User: How can a nanobody grip a mostly helical surface where greasy methionine, leucine and isoleucine side chains lie among polar and charged ones? The target is an acyl carrier protein from Flavobacteriaceae.

Target sequence: MPEKNIQEIIQASFTKILGHDDFELKNETTAKDIDGWDSITHMMIINDIEEKLGIKFKLMDLMGLKNIEDLNHIISSKLG

Starting nanobody: QVQLVESGGGLVQPGGSLRLSCAASRSLSDFVLYGWYRQAPGKERESVASHLDFFGTEYADSVKGRFTISRDNAKNTVYLQMNSLKPEDTAVYYCTTVDSETRRFSWGQGTQVTVSS

A model of the two together, with the target as the first chain:
């Protein structure tokens, strides 16, 4: 799957779950940087990404996820 | 297959307290996340309080210091203690869980909380 398409999918999942698009998904972006991104919406976003991409993250992958760079990394490891 | 039943809502005056309960049909140890969200008429849903195993307990800024999430594992019940209630806390409150293995979300039918003088 092309990298551009993956980023569009990630953006769509955040927008869908959070209900707004007032954010940037830079590598260093964390939950503190985006309104509405909390533990509940975090799990919703992860599940939505998994559904759209047809992948399943392990809980250990999610435990280490701190920012968008980490998210991109675990997505790449599952697609790759 | 997971049923969640909320109770404890009602009508209360500003400054009052309520304790919401969420009885789960399975052991709370099955869930990586348990929490509460609410929705007021004409407003978007908002997270109120949650516990995520690898993140710990989190509260919305609007309720910090007033609300406390807790649980009783023996009764498979999650609680939300709501103190110093304000009119803006008026909403339907929903309990939610996420299964640790399947990551499936479950929600109850909600319980109404109305804060009005």
């Amino acid at each position: 799957m092309p990298e551009k398409n993956i980023q569009e999918i990630i953006q769509a999942s955040f927008t869908k779950i959070l209900g707004h698009d007032d954010f940037e998904l830079k590598n260093e972006t964390t939950a503190k940087d985006i309104d509405g991104w909390d533990s509940i919406t975090h799990m919703m976003i992860i599940n939505d990404i998994e559904e759209k991409l047809g992948i399943k993250f392990k809980l250990m992958d999610l435990m280490g996820l701190k920012n968008i760079e980490d998210l991109n990394h675990i997505i790449s490891s599952k697609l790759g | 297959q997971v049923q969640l039943v909320e109770s404890g809502g009602g009508l209360v005056q500003p400054g009052g307290s309520l304790r919401l309960s969420c009885a789960a049909s399975r052991s709370l140890s099955d869930f990586v996340l348990y929490g509460w969200y609410r929705q007021a008429p004409g407003k978007e849903r908002e997270s109120v309080a949650s516990h995520l195993d690898f993140f710990g307990t989190e509260y919305a800024d609007s309720v910090k210091g007033r609300f406390t999430i807790s649980r009783d594992n023996a009764k498979n019940t999650v609680y939300l203690q709501m103190n110093s209630l304000k009119p803006e806390d008026t909403a339907v409150y929903y309990c939610t869980t996420v299964d640790s293995e399947t990551r499936r979300f479950s929600w109850g039918q909600g319980t109404q909380v109305t804060v009005s003088s």

Expert: It has to cover the nonpolar atoms while leaving polar groups either a partner or access to water. All structures and binding effects discussed here are computed, and none is measured. Numbering runs sequentially along each chain and follows no antibody scheme.

User: What does L33R do in the binder's CDR1?

Expert: It is predicted to impair binding severely. Leu33 rests against the target's Ser39 and Ile40, whereas the arginine variant cannot be placed reliably. A long, charged side chain probably fits poorly beside that isoleucine. The starting design remains the reference, the best so far, on which each new change is made.

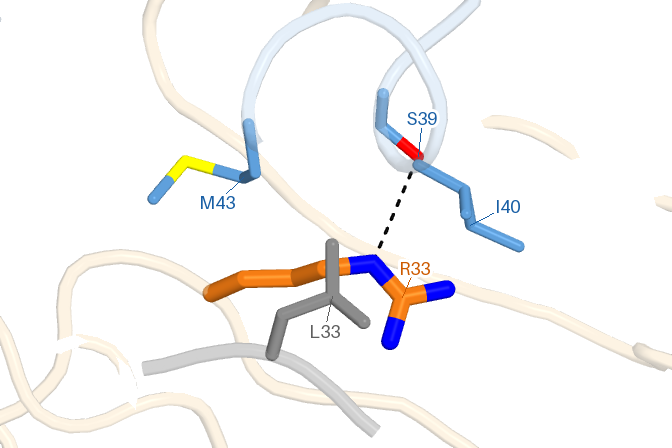
L33R beside target Ser39, Ile40 and Met43, with the old side chain gray, the new one orange and target residues blue. Only one of the repeated predictions is pictured each time, with dashes for its possible hydrogen bonds; the text counts only contacts that most of the models share.

User: And F105W, in CDR3?

Expert: That design is far less likely to bind, by the model. Phe105 lies against target Met43 and Met44, whose flexible, sulfur-bearing side chains suit an aromatic ring. Tryptophan yields no trustworthy arrangement, perhaps because its double ring needs more room.

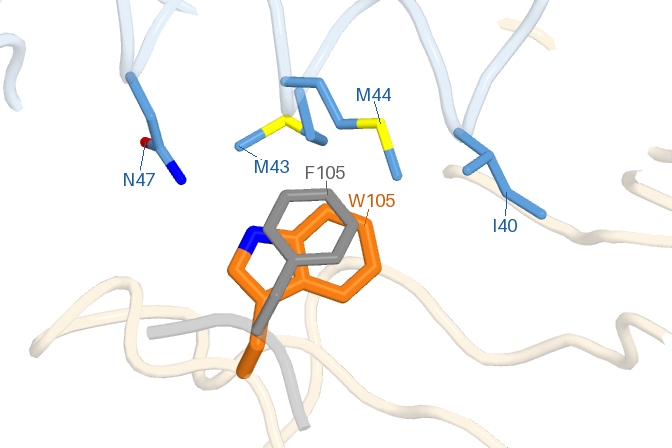
F105W with target Ile40, Met43, Met44 and Asn47.

User: How does F54N fare in CDR2?

Expert: It is predicted to impair binding greatly. Phe54 covers the target's Leu62 and Met63, and with asparagine the docking becomes uncertain. A small polar amide is presumably a poor cover for two greasy side chains.

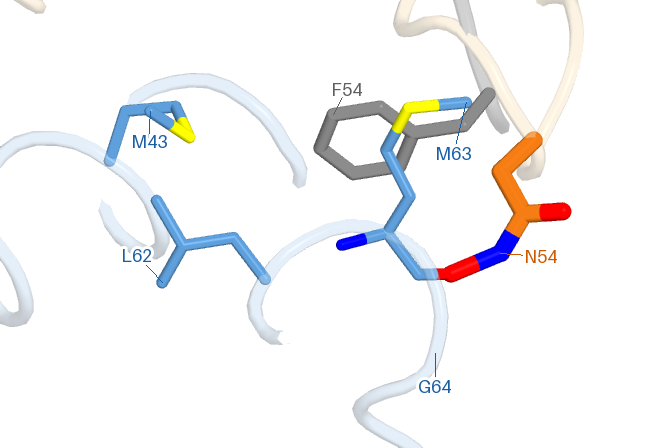
F54N near target Met43, Leu62 and Met63.

User: What about F54R at the same position?

Expert: By the model, this too is much less likely to bind. No dependable complex emerges to show what replaces the ring's contacts. Arginine has plenty of reach, so the result suggests that size without nonpolar character does not satisfy this patch.

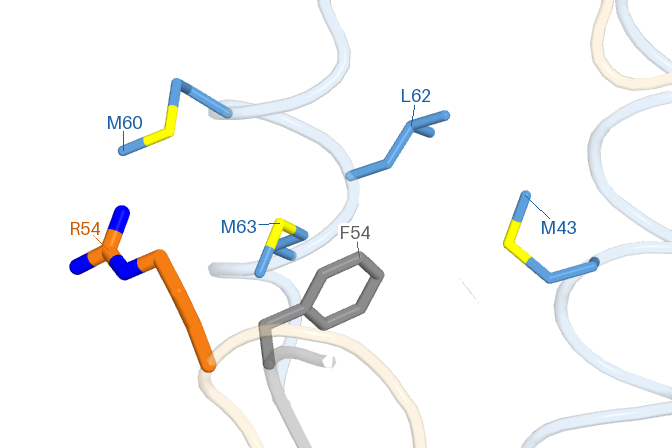
F54R near target Met43, Met60, Leu62 and Met63.

User: What happens with R103Y in CDR3?

Expert: Predicted binding is about the same, so the reference stays. Arg103 touches target Met43, forms a salt bridge with Glu50 and hydrogen-bonds to the Phe57 backbone, but lies near the like charge of Lys56.

Tyrosine gives up both charge interactions, leans on target Met43, Phe57 and Leu62, and bonds to the Leu59 backbone instead. Its own backbone keeps a hydrogen bond to Asn47. Elsewhere, binder Phe54, Thr102 and Phe105 gain contacts with target Leu59, Lys56 and Ile40, respectively. These gains may roughly repay the lost salt bridge.

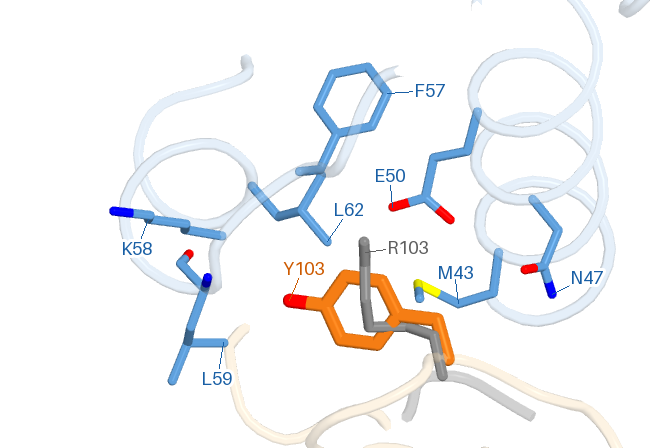
R103Y among target Met43, Asn47, Glu50, Phe57, Leu59 and Leu62.

User: How does the trial of E58D, in CDR2, turn out?

Expert: It leaves predicted binding essentially unchanged and is not kept. Both acids touch target Asp38 and hydrogen-bond to the side chain and backbone of Ser39, so the shorter one seems to do the same job. Binder Leu33, Leu52 and Phe55 newly meet target Met43, His42 and Ala31, respectively, without evident benefit.

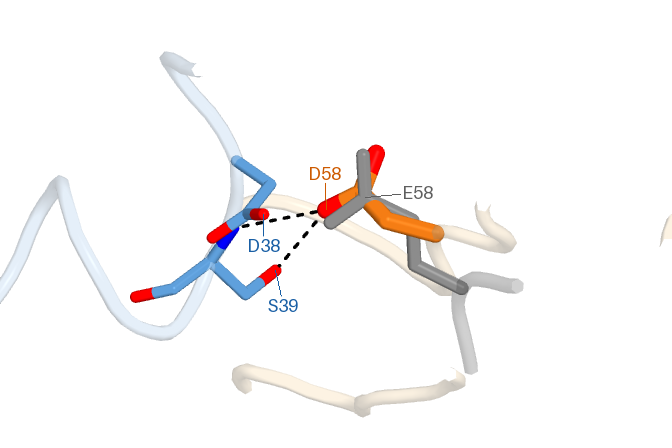
E58D beside target Asp38 and Ser39.

User: What does F54A do?

Expert: Alanine is predicted to impair binding. It removes the ring that meets target Leu62 and Met63, and the binder's placement becomes doubtful. The setback is milder than with asparagine or arginine, which suggests that losing nonpolar bulk costs something and introducing polarity costs more.

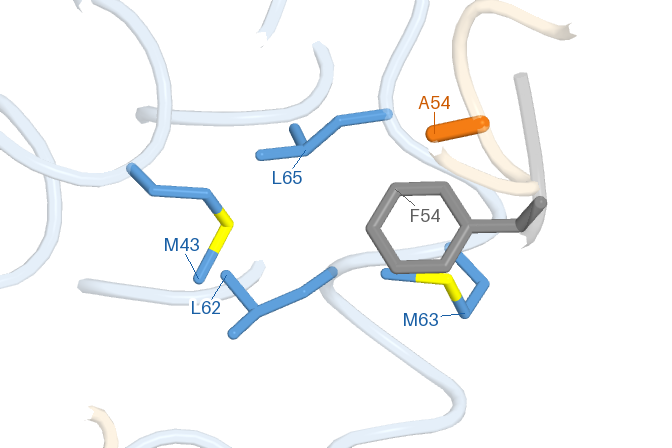
F54A with target Met43, Leu62, Met63 and Leu65.

User: Back in CDR1, what about L33I?

Expert: The model makes this design far less likely to bind, and gives no reliable picture of its interface. Isoleucine matches leucine in size and greasiness but branches closer to the backbone. The fit against target Ser39 and Ile40 may therefore depend on shape.

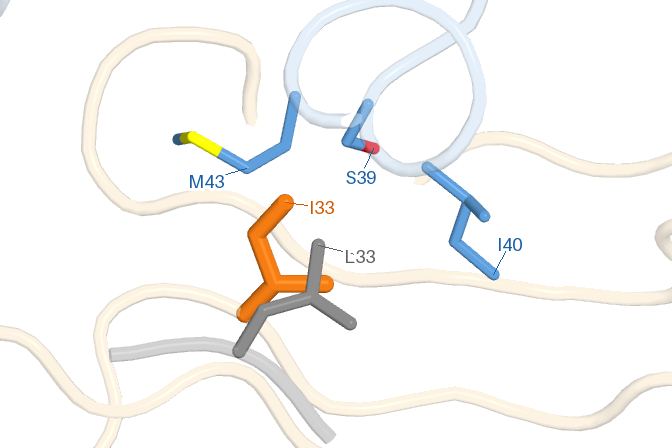
L33I next to target Ser39, Ile40 and Met43.

User: And L33Q?

Expert: Glutamine is also predicted to impair binding sharply. Leucine's contacts with target Ser39 and Ile40 again give way to an uncertain complex. Glutamine avoids the early branch but ends in a polar group, so the substitutions together suggest a need for both leucine's shape and its hydrocarbon tip.

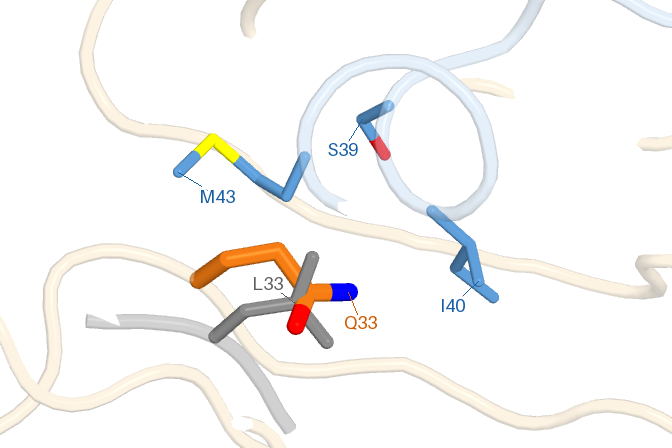
L33Q next to target Ser39, Ile40 and Met43.

User: What comes of T96L, at the base of CDR3?

Expert: It is predicted to improve binding, and this design becomes the reference. Thr96 only grazes target Ile40, while leucine settles against it. Binder Leu33 also gains contact with target Met43. A longer, nonpolar side chain plausibly fills space that threonine leaves open beside the isoleucine.

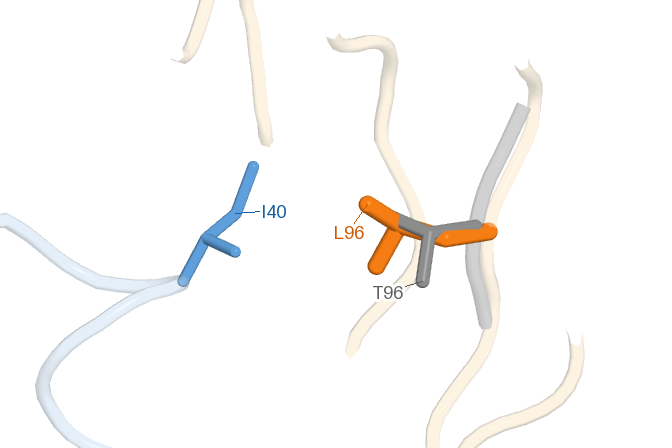
T96L beside target Ile40.

User: With that in place, what does F55W do in CDR2?

Expert: The design is more likely to bind, by the model, and the change is carried forward. Phe55 merely brushes target His42, Leu62, Met63 and Leu65. Tryptophan lies against Ala31, Trp37, Ser39 and His42, so its broader ring appears to find a surface that phenylalanine underuses. A close approach between the negative charges of binder Glu58 and target Asp38 also disappears, which may contribute.

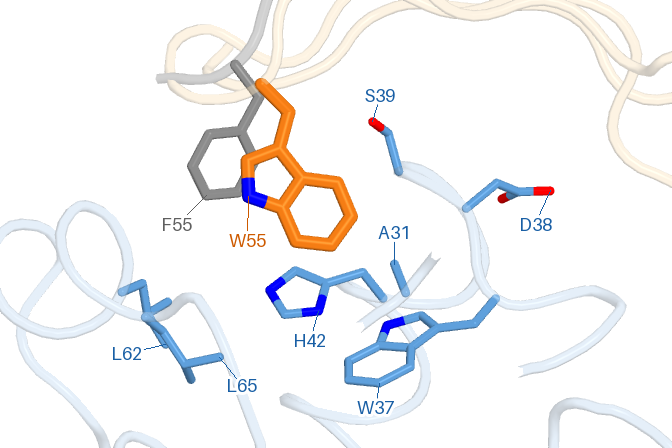
F55W with target Ala31, Trp37, Asp38, Ser39 and His42.

User: How about L52R in the same loop?

Expert: It is predicted to impair binding heavily. Leu52 sits against target Ser39 and Met43. Arginine makes hydrogen bonds to Ser39 and His42 but leaves the methionine. Meanwhile binder Phe54 loses target Leu62, and binder Trp55 loses Ala31 and Ser39. The new bonds probably cannot pay for taking a charge out of water and unsettling both neighboring rings.

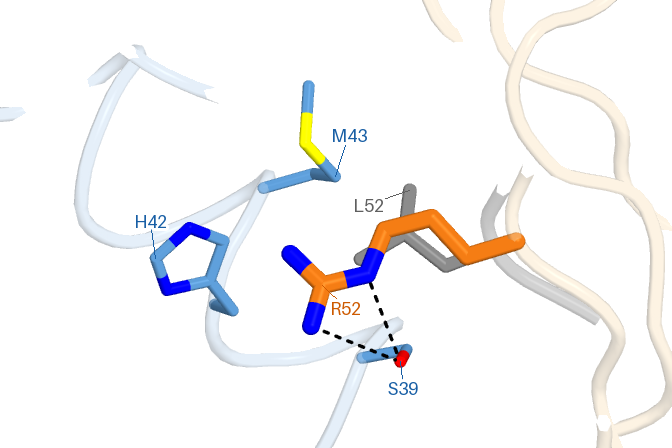
L52R beside target Ser39, His42 and Met43.

User: What is the outcome of R103K?

Expert: The design is about as likely to bind as the reference, by the model, so arginine stays. Lysine preserves the contact with target Met43, the salt bridge to Glu50 and the hydrogen bonds to Asn47 and Phe57. Binder Val32 gains contact with target Leu59, while binder Glu101 loses a backbone hydrogen bond to target Lys56. Either positive side chain seems to serve equally.

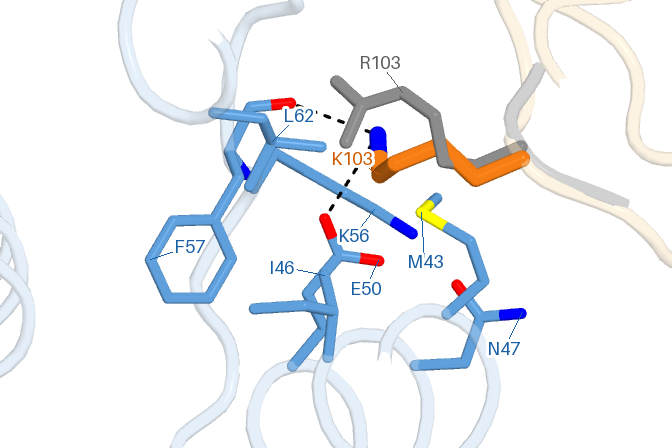
R103K among target Met43, Asn47, Glu50, Lys56 and Phe57.

User: And R103L?

Expert: Leucine is predicted to improve binding, and it joins T96L+F55W in the reference. It gives up the salt bridge to target Glu50 and the hydrogen bond to Phe57, nestles among Met43, Phe57, Lys58 and Leu62, and retains the backbone bond to Asn47. Binder Val32 and Phe54 both reach target Leu59, although binder Glu101 loses its bond to target Lys56.

A salt bridge must compete with water, so a snug nonpolar fit may be worth more here. Tyrosine's earlier tie with arginine suggests that the kind of uncharged side chain matters too.

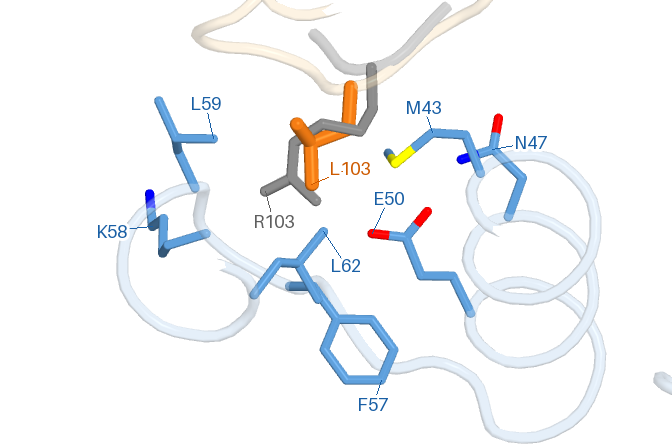
R103L among target Met43, Glu50, Phe57, Lys58 and Leu62.

User: From there, what does L103P do?

Expert: By the model, proline makes binding far less likely. The backbone bond to target Asn47 and the contact with Leu62 survive, but those with Met43, Phe57 and Lys58 go. Binder Leu33 and Trp107 also part from target Ser39 and Met44, respectively, though binder Ser47 gains Ile40. Proline's short ring probably underfills the site, and its rigidity may distort the loop.

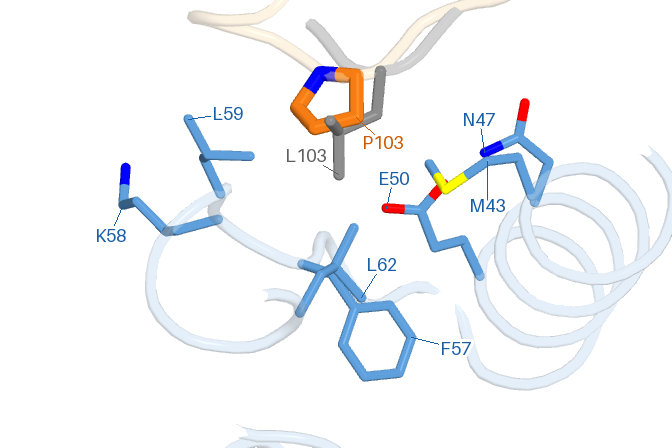
L103P with target Met43, Asn47, Phe57, Lys58 and Leu62.

User: How does L103Y compare with the reference?

Expert: It is predicted to impair binding, so leucine is retained. Tyrosine keeps contact with target Met43, Phe57 and Leu62, reaches Lys56 and adds hydrogen bonds to the backbone of Phe57, Lys58 and Leu59. Binder Glu101 regains its bond to target Lys56, while binder Val32 loses Leu59. These contacts do not clearly explain the decline, though burying a hydroxyl may cost more than its bonds return.

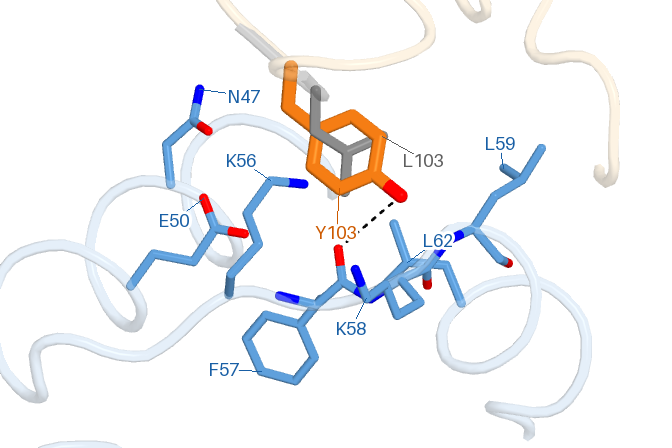
L103Y with target Lys56, Phe57, Lys58, Leu59 and Leu62.

User: What about V32S in CDR1?

Expert: This design is less likely to bind, by the model, and valine stays. Both side chains touch target Leu59, so no lost partner explains the result. Serine's small, polar side chain may simply shield that leucine less well.

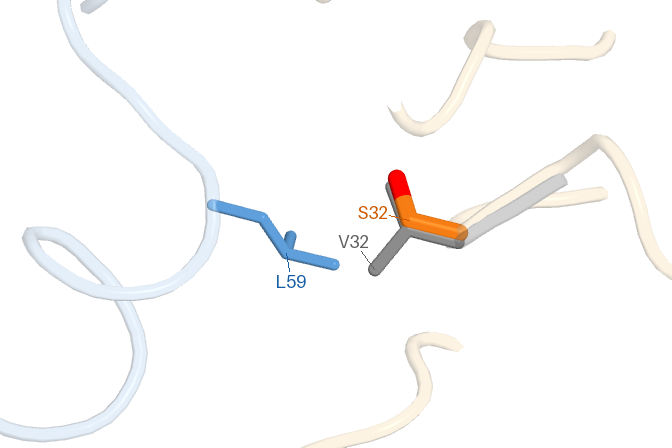
V32S beside target Leu59.

User: Which design comes out best overall?

Expert: The one carrying F55W+T96L+R103L. It is far more likely to bind than the starting nanobody, by the model, and its interface is predicted with confidence.

Final sequence: QVQLVESGGGLVQPGGSLRLSCAASRSLSDFVLYGWYRQAPGKERESVASHLDFWGTEYADSVKGRFTISRDNAKNTVYLQMNSLKPEDTAVYYCLTVDSETLRFSWGQGTQVTVSS

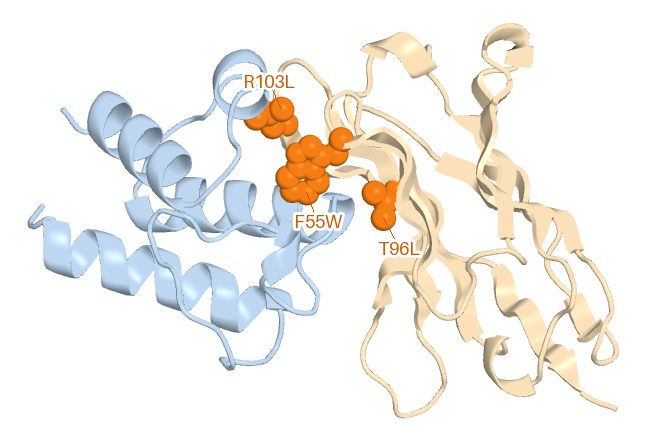
The whole final complex, with the target pale blue, the binder pale orange and the side chains of F55W+T96L+R103L as orange spheres.

User: So what does this target want from a binder?

Expert: The predictions favor closely fitted nonpolar cover over the target's Ile40, Met43 and Met44. Binder leucines at 33, 52 and 96 supply it together with Phe105, supported by Val98 and the framework's Tyr37 and Trp107. Over the target stretch from Phe57 to Met63, they favor leucine at binder position 103, phenylalanine at 54 and valine at 32. At 55 they favor a broad tryptophan ring, which in the final complex meets target Ala31, Asp38, Ser39 and His42.

The modelled hydrogen bonds run from binder Ser47 to target Asp38, from the backbone of binder residue 103 to target Asn47, and from an acid at binder position 58, either glutamate or aspartate, to target Ser39. The salt bridge to target Glu50 appears dispensable.

The predictions argue against the polar or charged replacements tried at binder positions 32, 33, 52 and 54, and against shrinking 54 to alanine. Greasiness alone is not enough, since they also disfavor isoleucine at 33, tryptophan at 105, and proline or tyrosine in place of Leu103. They favor adding bulk where a side chain only just reaches the target, as at 55 and 96, while preserving the shapes that already fit.